The starting design is a nanobody that sits across two helices of its target, a DUF4911 domain-containing protein from unclassified Desulfobacteraceae. All the structures and binding effects described here come from computation rather than measurement.

Target sequence: METIRKYYRAERKDIGFLRFIFEACDGIAVLTTLDPAQGRVVLCIAPGCESEAEMVLQCTNIRMEEITEGETTWR

Starting nanobody: QVQLQESGGGLVQPGGSLRLSCAASGDIRRFLFSGWYRQSPGKQRELVATIGKSGSTYHVYSVKGRFTISRENAKNAWYLQMNSLKPEDTGVYYCHAFRFGSPASWGQGTQVTVSS

Folding the sequences together gives this model.
Amino acid sequence: METIRKYYRAERKDIGFLRFIFEACDGIAVLTTLDPAQGRVVLCIAPGCESEAEMVLQCTNIRMEEITEGETTWR
Amino acid sequence: QVQLQESGGGLVQPGGSLRLSCAASGDIRRFLFSGWYRQSPGKQRELVATIGKSGSTYHVYSVKGRFTISRENAKNAWYLQMNSLKPEDTGVYYCHAFRFGSPASWGQGTQVTVSS
Repeated sequence: METIRKYYRAERKDIGFLRFIFEACDGIAVLTTLDPAQGRVVLCIAPGCESEAEMVLQCTNIRMEEITEGETTWR
Repeated sequence: QVQLQESGGGLVQPGGSLRLSCAASGDIRRFLFSGWYRQSPGKQRELVATIGKSGSTYHVYSVKGRFTISRENAKNAWYLQMNSLKPEDTGVYYCHAFRFGSPASWGQGTQVTVSS
């Protein structure tokens, strides 16, 4: 099964924390920064771990906006 | 469900120090993250510092060099040493912990007031 990709916009100040959090999550997901200036990131979630990844995001109490892959290019 | 209780808050002058403690009712080695959040009036609750299962730490920029998170597994507790306190550090401080399979655990909060 391929990873599930979810795209987000977050404030630049929060990206470091998000990366730290997922690095400690035992292979549930990997956070990759697409555009640090605009706060665009992608979360590559292991198959079957979408619920766990969502729980981690919710526990961070970070304001985030889920975006579509198209929004990374505005078309 | 693990219960968390903060202590150590209070009123302090600018430049002063406080040490917050969080006591947990269960084995804290099971948490992926243990940490501290704070909430100032009119603002959302925000991260201050967190410590991961491996012992690695993360501090937000506004407190780096002034606050230090630490953990004592034998006592099921973690701490926030707060030095060089500023009025903008005023707020309610919550301990927070997370492990998979449970919602995040929060304490009830302890007031920290930094004012002359």

Numbering runs sequentially along each chain, not by an antibody scheme. The target's first helix presents Gly16, Phe17 and Phe20 to the binder's CDR2 (Thr50, Ser56 and Tyr58), with framework Leu47 alongside, while its Ile21 meets Phe33 of CDR1. The second helix, including Met55, Val56 and Cys59, faces the binder's CDR3, where His96, Phe98 and Phe100 make contact. Framework residues Tyr37 and Arg45 hydrogen-bond to the target's Thr60 and Asn61, respectively.

Each variant is made from, and compared with, the best design so far, called the reference. Mutations are always in the binder.

We begin with Tyr58→Val + Gly101→Asn. Tyr58 lies against the target's Gly16, Phe17 and Phe20 and hydrogen-bonds to the Phe17 backbone, while Gly101 in CDR3 only grazes Met55. With these mutations, the binder is predicted to bind much less strongly. No reliable pose emerges. Valine lacks tyrosine's reach and hydroxyl, but replacing a flexible glycine could also disturb CDR3, so either may be responsible.

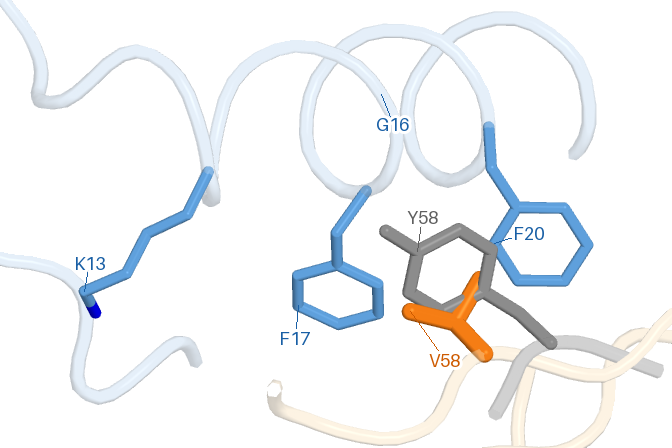
Tyr58→Val near Gly16, Phe17 and Phe20, with the old side chain gray, the new one orange and target residues blue. The close-ups each come from a single predicted structure, whose polar contacts are dashed; the discussion ignores those that don't recur across predictions.

In Thr50→Leu + Pro103→Glu, the threonine being replaced touches the target's Phe17 and Phe20, and the CDR3 proline has no consistent contact. Together, the mutations are a predicted setback for binding, and the variant's placement is uncertain. Leucine might crowd the target's rings, or the loop might need proline's stiffness.

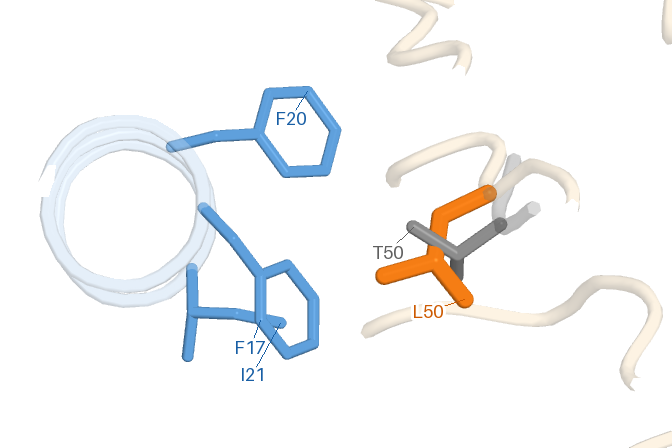
Thr50→Leu with the target's Phe17, Phe20 and Ile21.

Phe33→Met changes the CDR1 residue resting on the target's Ile21. This variant is expected to bind about as well as the reference, and is not kept. Methionine holds on to Ile21 and also reaches Phe20, suggesting that a flexible nonpolar chain can stand in for the ring.

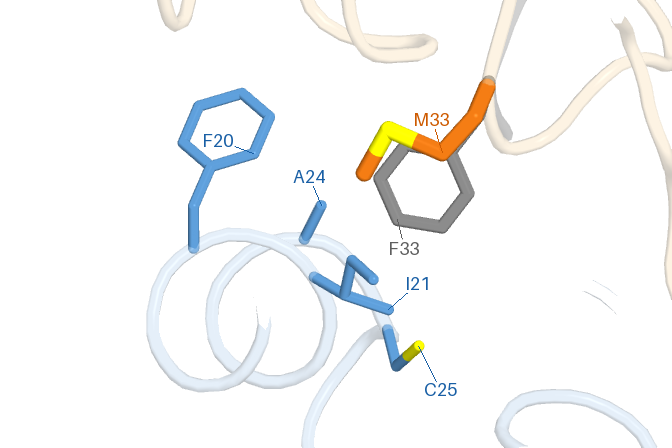
Phe33→Met beside the target's Phe20, Ile21 and Ala24.

Phe33→His puts a different ring in place of that same partner of Ile21. In the predictions it falls far short of the reference, with no trustworthy pose. Histidine's ring is distinctly polar, and burying its nitrogens against a hydrocarbon surface without hydrogen-bond partners is probably costly.

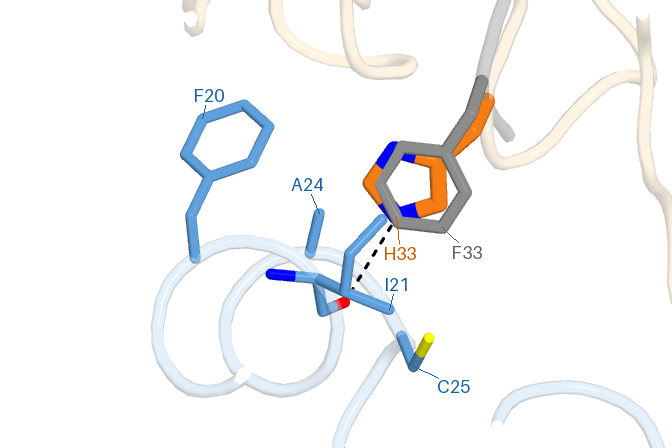
Phe33→His with the target's Phe20, Ile21 and Ala24.

Phe98→Met moves to CDR3, where the phenylalanine covers the target's Met55, Val56 and Cys59. Modelling places this variant below the reference and cannot position it with confidence. Methionine is still nonpolar, so this patch may depend on the shape of a flat, rigid ring as well as on greasiness.

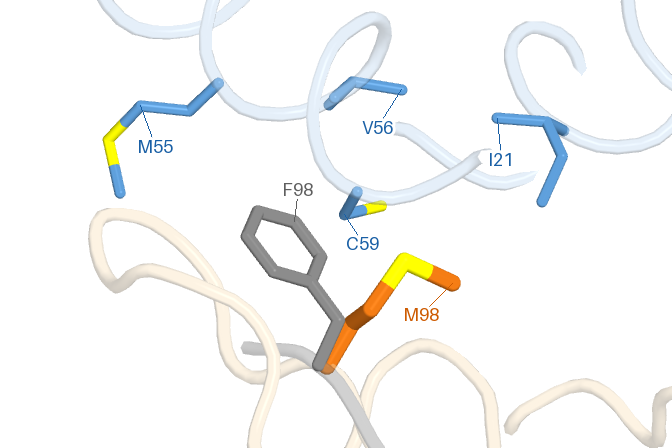
Phe98→Met, overlaid on the reference pose, with the target's Ile21, Met55, Val56 and Cys59.

Phe33→Ala trims the side chain touching the target's Ile21 to a methyl group. Its computed effect on binding is roughly nil, and the reference stays. Alanine hardly reaches Ile21, but the binder's Phe98 now packs there, and its Trp106 picks up the target's Asn61. These contacts may compensate for the missing ring. Notice that deleting the ring is tolerated where making it polar is not.

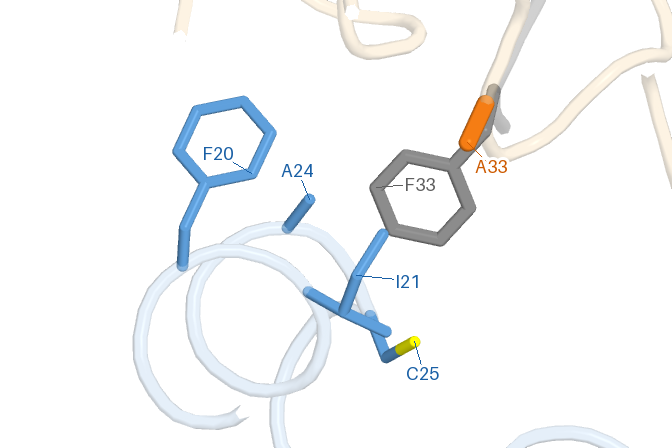
Phe33→Ala near the target's Phe20, Ile21 and Ala24.

Phe98→Ser replaces the ring lying over the target's Met55, Val56 and Cys59. The binder is then expected to bind far more weakly, and it has no well-defined position. Serine is both small and polar, so it presumably leaves the patch uncovered, which would explain a larger loss than with methionine.

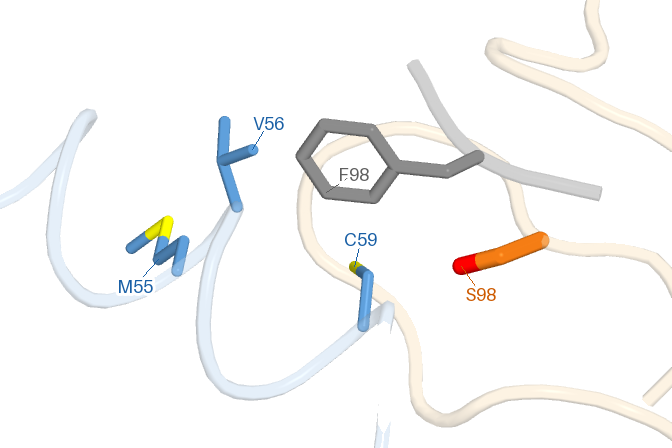
Phe98→Ser facing the target's Met55, Val56 and Cys59.

His96→Ile + Gly101→Met alters two CDR3 residues: His96 hydrogen-bonds to the backbone of the target's Cys59, and Gly101 brushes Met55. The pair is a major setback for predicted binding, leaving the pose unresolved. Isoleucine's side chain cannot make that hydrogen bond, though the loss of glycine is again an alternative explanation.

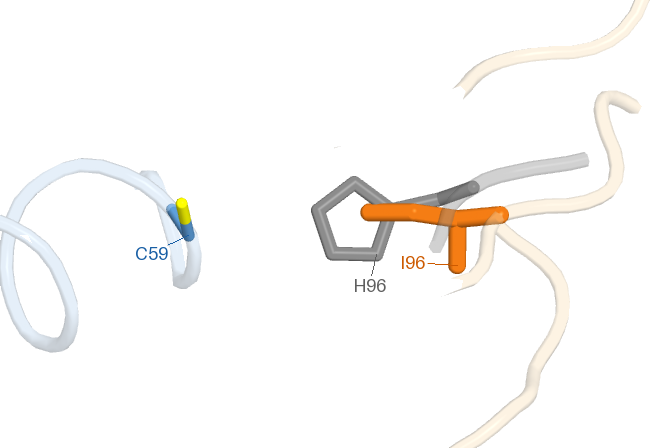
His96→Ile next to the target's Cys59.

Tyr58→Val + His96→Ile involves both target helices, with Tyr58 contacting Gly16, Phe17 and Phe20 and His96 bonding to Cys59. This variant is predicted to bind much worse, and no dependable pose is found. Gly101 is intact this time, so at least one of these two mutations is harmful without any change to the glycine. Each removes a ring and a hydrogen bond to the target's backbone.

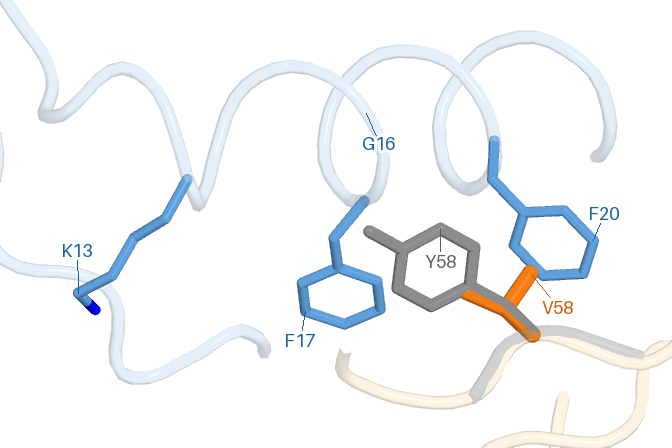
Tyr58→Val, superimposed on the reference pose, with the target's Gly16, Phe17 and Phe20.

Phe98→Leu tries a branched side chain in place of the ring on the target's Met55, Val56 and Cys59. In the calculations it underperforms the reference, and its docking is unsettled. Like methionine, leucine keeps the nonpolar character but changes the shape, which supports the idea of a close fit here.

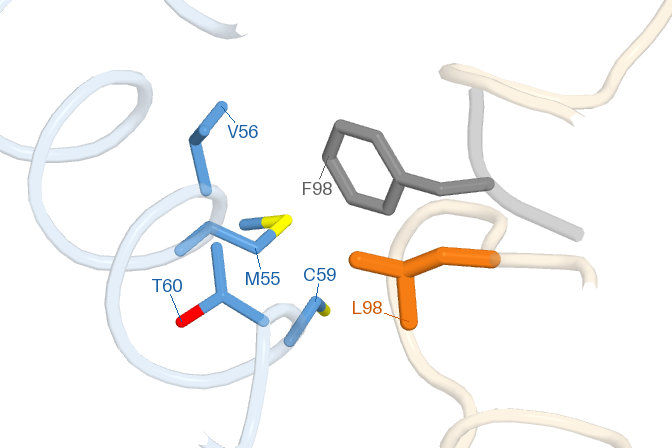
Phe98→Leu with the target's Met55, Val56, Cys59 and Thr60.

Tyr58→Lys + Ser102→Leu exchanges the tyrosine covering the target's Gly16, Phe17 and Phe20, along with a CDR3 serine that skims Met55. The prediction puts this variant below the reference, without a convincing pose. A charged, flexible lysine seems a poor match for an aromatic patch, although the leucine could contribute too.

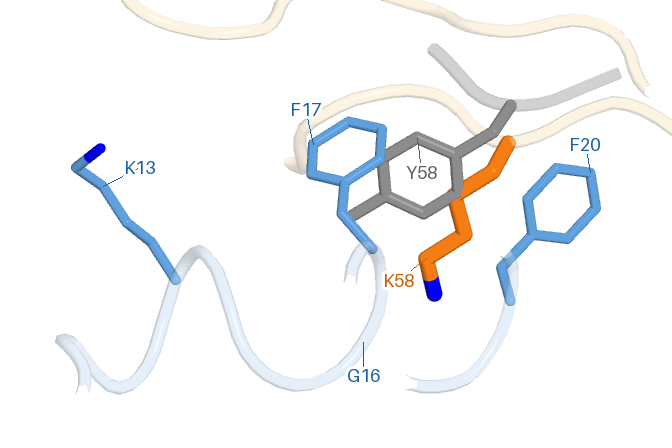
Tyr58→Lys near the target's Gly16, Phe17 and Phe20.

Phe33→Trp + Tyr58→Met changes the partner of the target's Ile21 and the tyrosine on Gly16, Phe17 and Phe20. The computed effect is unfavorable, so the reference is unchanged. Trp33 keeps Ile21 and extends to Val56, Cys59 and Thr60. Met58 retains the tyrosine's packing partners but not its hydrogen bond. Elsewhere, the binder's Arg45 loses its bond to Asn61, and its Ser56 leaves Phe20. These losses may outweigh the added packing, but this variant cannot tell us which mutation costs more.

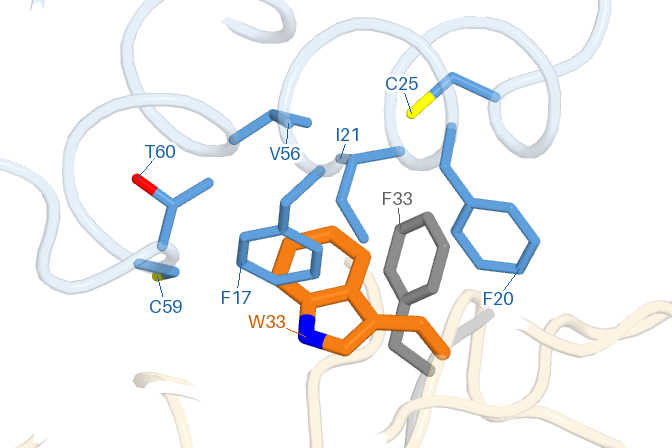
Phe33→Trp among the target's Ile21, Val56, Cys59 and Thr60.

In Thr57→Tyr + Phe100→Ile, the original CDR2 threonine only brushes the target's Phe20, whereas Phe100 spans Cys25, Ile28, Glu52 and Val56. So edited, the binder is predicted to bind about as strongly, and neither mutation is adopted. Tyr57 remains marginal, and Ile100 keeps only Ile28. The contacts don't explain why losing so much packing costs so little.

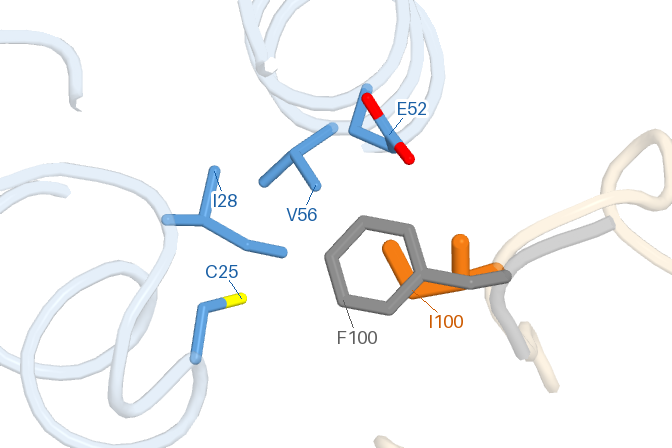
Phe100→Ile with the target's Cys25, Ile28, Glu52 and Val56.

Leu32→Val + Gly52→Thr concerns two residues that scarcely reach the target: Leu32 in CDR1 near Ala24, and Gly52 in CDR2 near Phe20. The pair is a predicted improvement and becomes the new reference. Val32 now packs against the target's Cys25, and Thr52 against Phe20 and Ala24. These compact, branched side chains plausibly tighten the fit around the end of the first helix, though the credit cannot be divided between them.

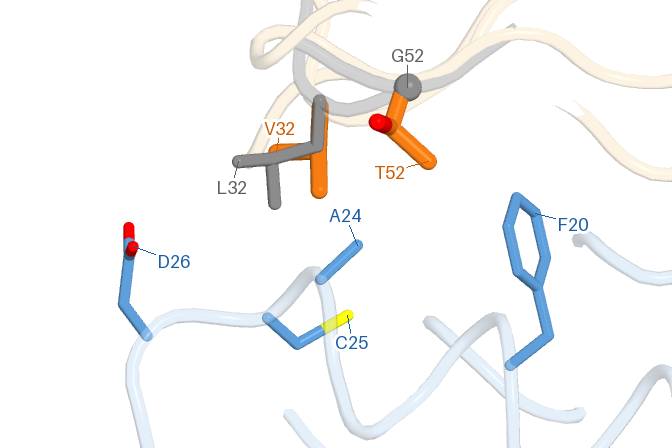
Leu32→Val + Gly52→Thr beside the target's Phe20, Ala24 and Cys25.

With Val32 and Thr52 in place, Phe98→Trp enlarges the ring on the target's Met55, Val56 and Cys59. This variant is expected to bind far worse. Tryptophan touches the same target residues, so the contacts alone don't explain the drop. Given the results with methionine, leucine and serine, the likeliest reading is that this site suits phenylalanine's particular size and shape.

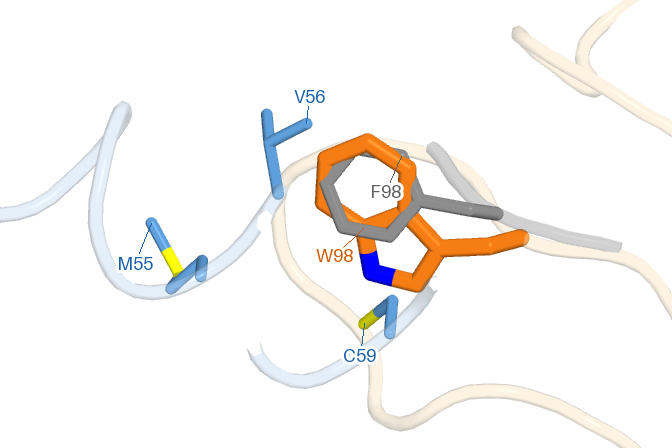
Phe98→Trp against the target's Met55, Val56 and Cys59.

Ser56→Asn + Ser102→Glu replaces one binder serine that rests on the target's Phe20 and another that grazes Met55. In the modelling it roughly matches the reference, which is retained. Asn56 still meets Phe20, and Glu102 still hardly touches Met55. Both positions probably lie at the rim, where polar groups can stay in water.

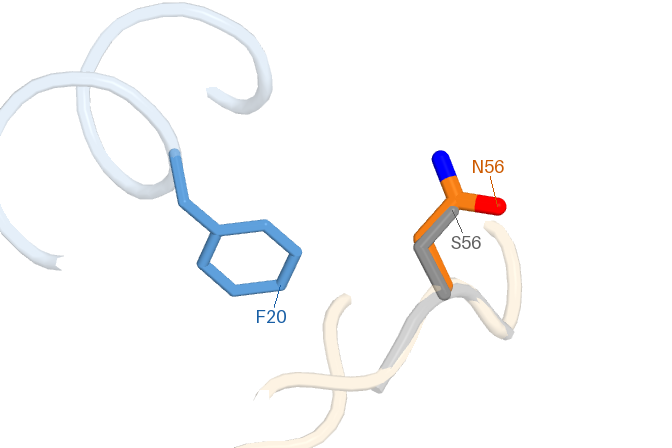
Ser56→Asn beside the target's Phe20.

Phe33→Trp, this time alone, again replaces the ring on the target's Ile21. Computation places it above the reference, and it is carried forward. The larger, mostly nonpolar ring keeps Ile21 while reaching Val56, Cys59 and Thr60, and bridging the two helices probably accounts for the gain. This casts suspicion on Tyr58→Met in the earlier pairing, although that variant also lacked Val32 and Thr52.

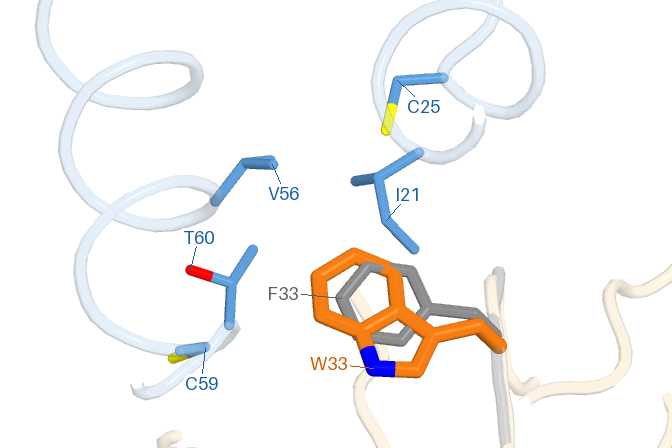
Phe33→Trp with the target's Ile21, Val56, Cys59 and Thr60.

The best design overall therefore carries Leu32→Val + Phe33→Trp + Gly52→Thr. It is predicted to bind far better than the starting nanobody, with a confidently modelled interface.

Final nanobody: QVQLQESGGGLVQPGGSLRLSCAASGDIRRFVWSGWYRQSPGKQRELVATITKSGSTYHVYSVKGRFTISRENAKNAWYLQMNSLKPEDTGVYYCHAFRFGSPASWGQGTQVTVSS

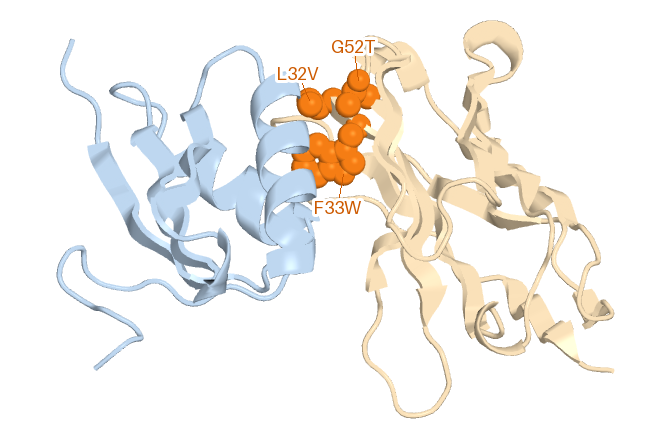
The final complex, with the target pale blue, the binder pale orange and the side chains that differ from the start as orange spheres.

For this target, the predictions favor a binder that covers the nonpolar faces of both helices with well-fitted side chains. Position 98 is the most clearly selective: phenylalanine suits the target's Met55, Val56 and Cys59, and every replacement tried lowers predicted binding. Position 33 tolerates smaller nonpolar residues but does best with tryptophan, which links Ile21 to the second helix. Compact residues at 32 and 52, valine and threonine as a pair, extend coverage over the target's Phe20, Ala24 and Cys25.

The predictions also support keeping Tyr58 and Thr50 against the target's Phe17 and Phe20, and His96 bonded to the Cys59 backbone, though none was mutated alone. Tyr58 still packs in the final model but no longer shows its hydrogen bond, so its ring may be what matters most. The binder's framework completes the interface, with Leu47 on Phe17, Tyr37 bonded to Thr60, Trp106 on Asn61 and Gln44 bonded to Arg63. Binder positions 56, 57, 100 and 102 look more forgiving, on the evidence of paired mutations.

What the predictions argue against is a polar ring like histidine at 33, swapping Phe98 for something smaller or larger, and giving up Tyr58 or His96. Added bulk is favored where it reaches new target surface, as at 33, rather than where the existing side chain already seems to fit, as at 98.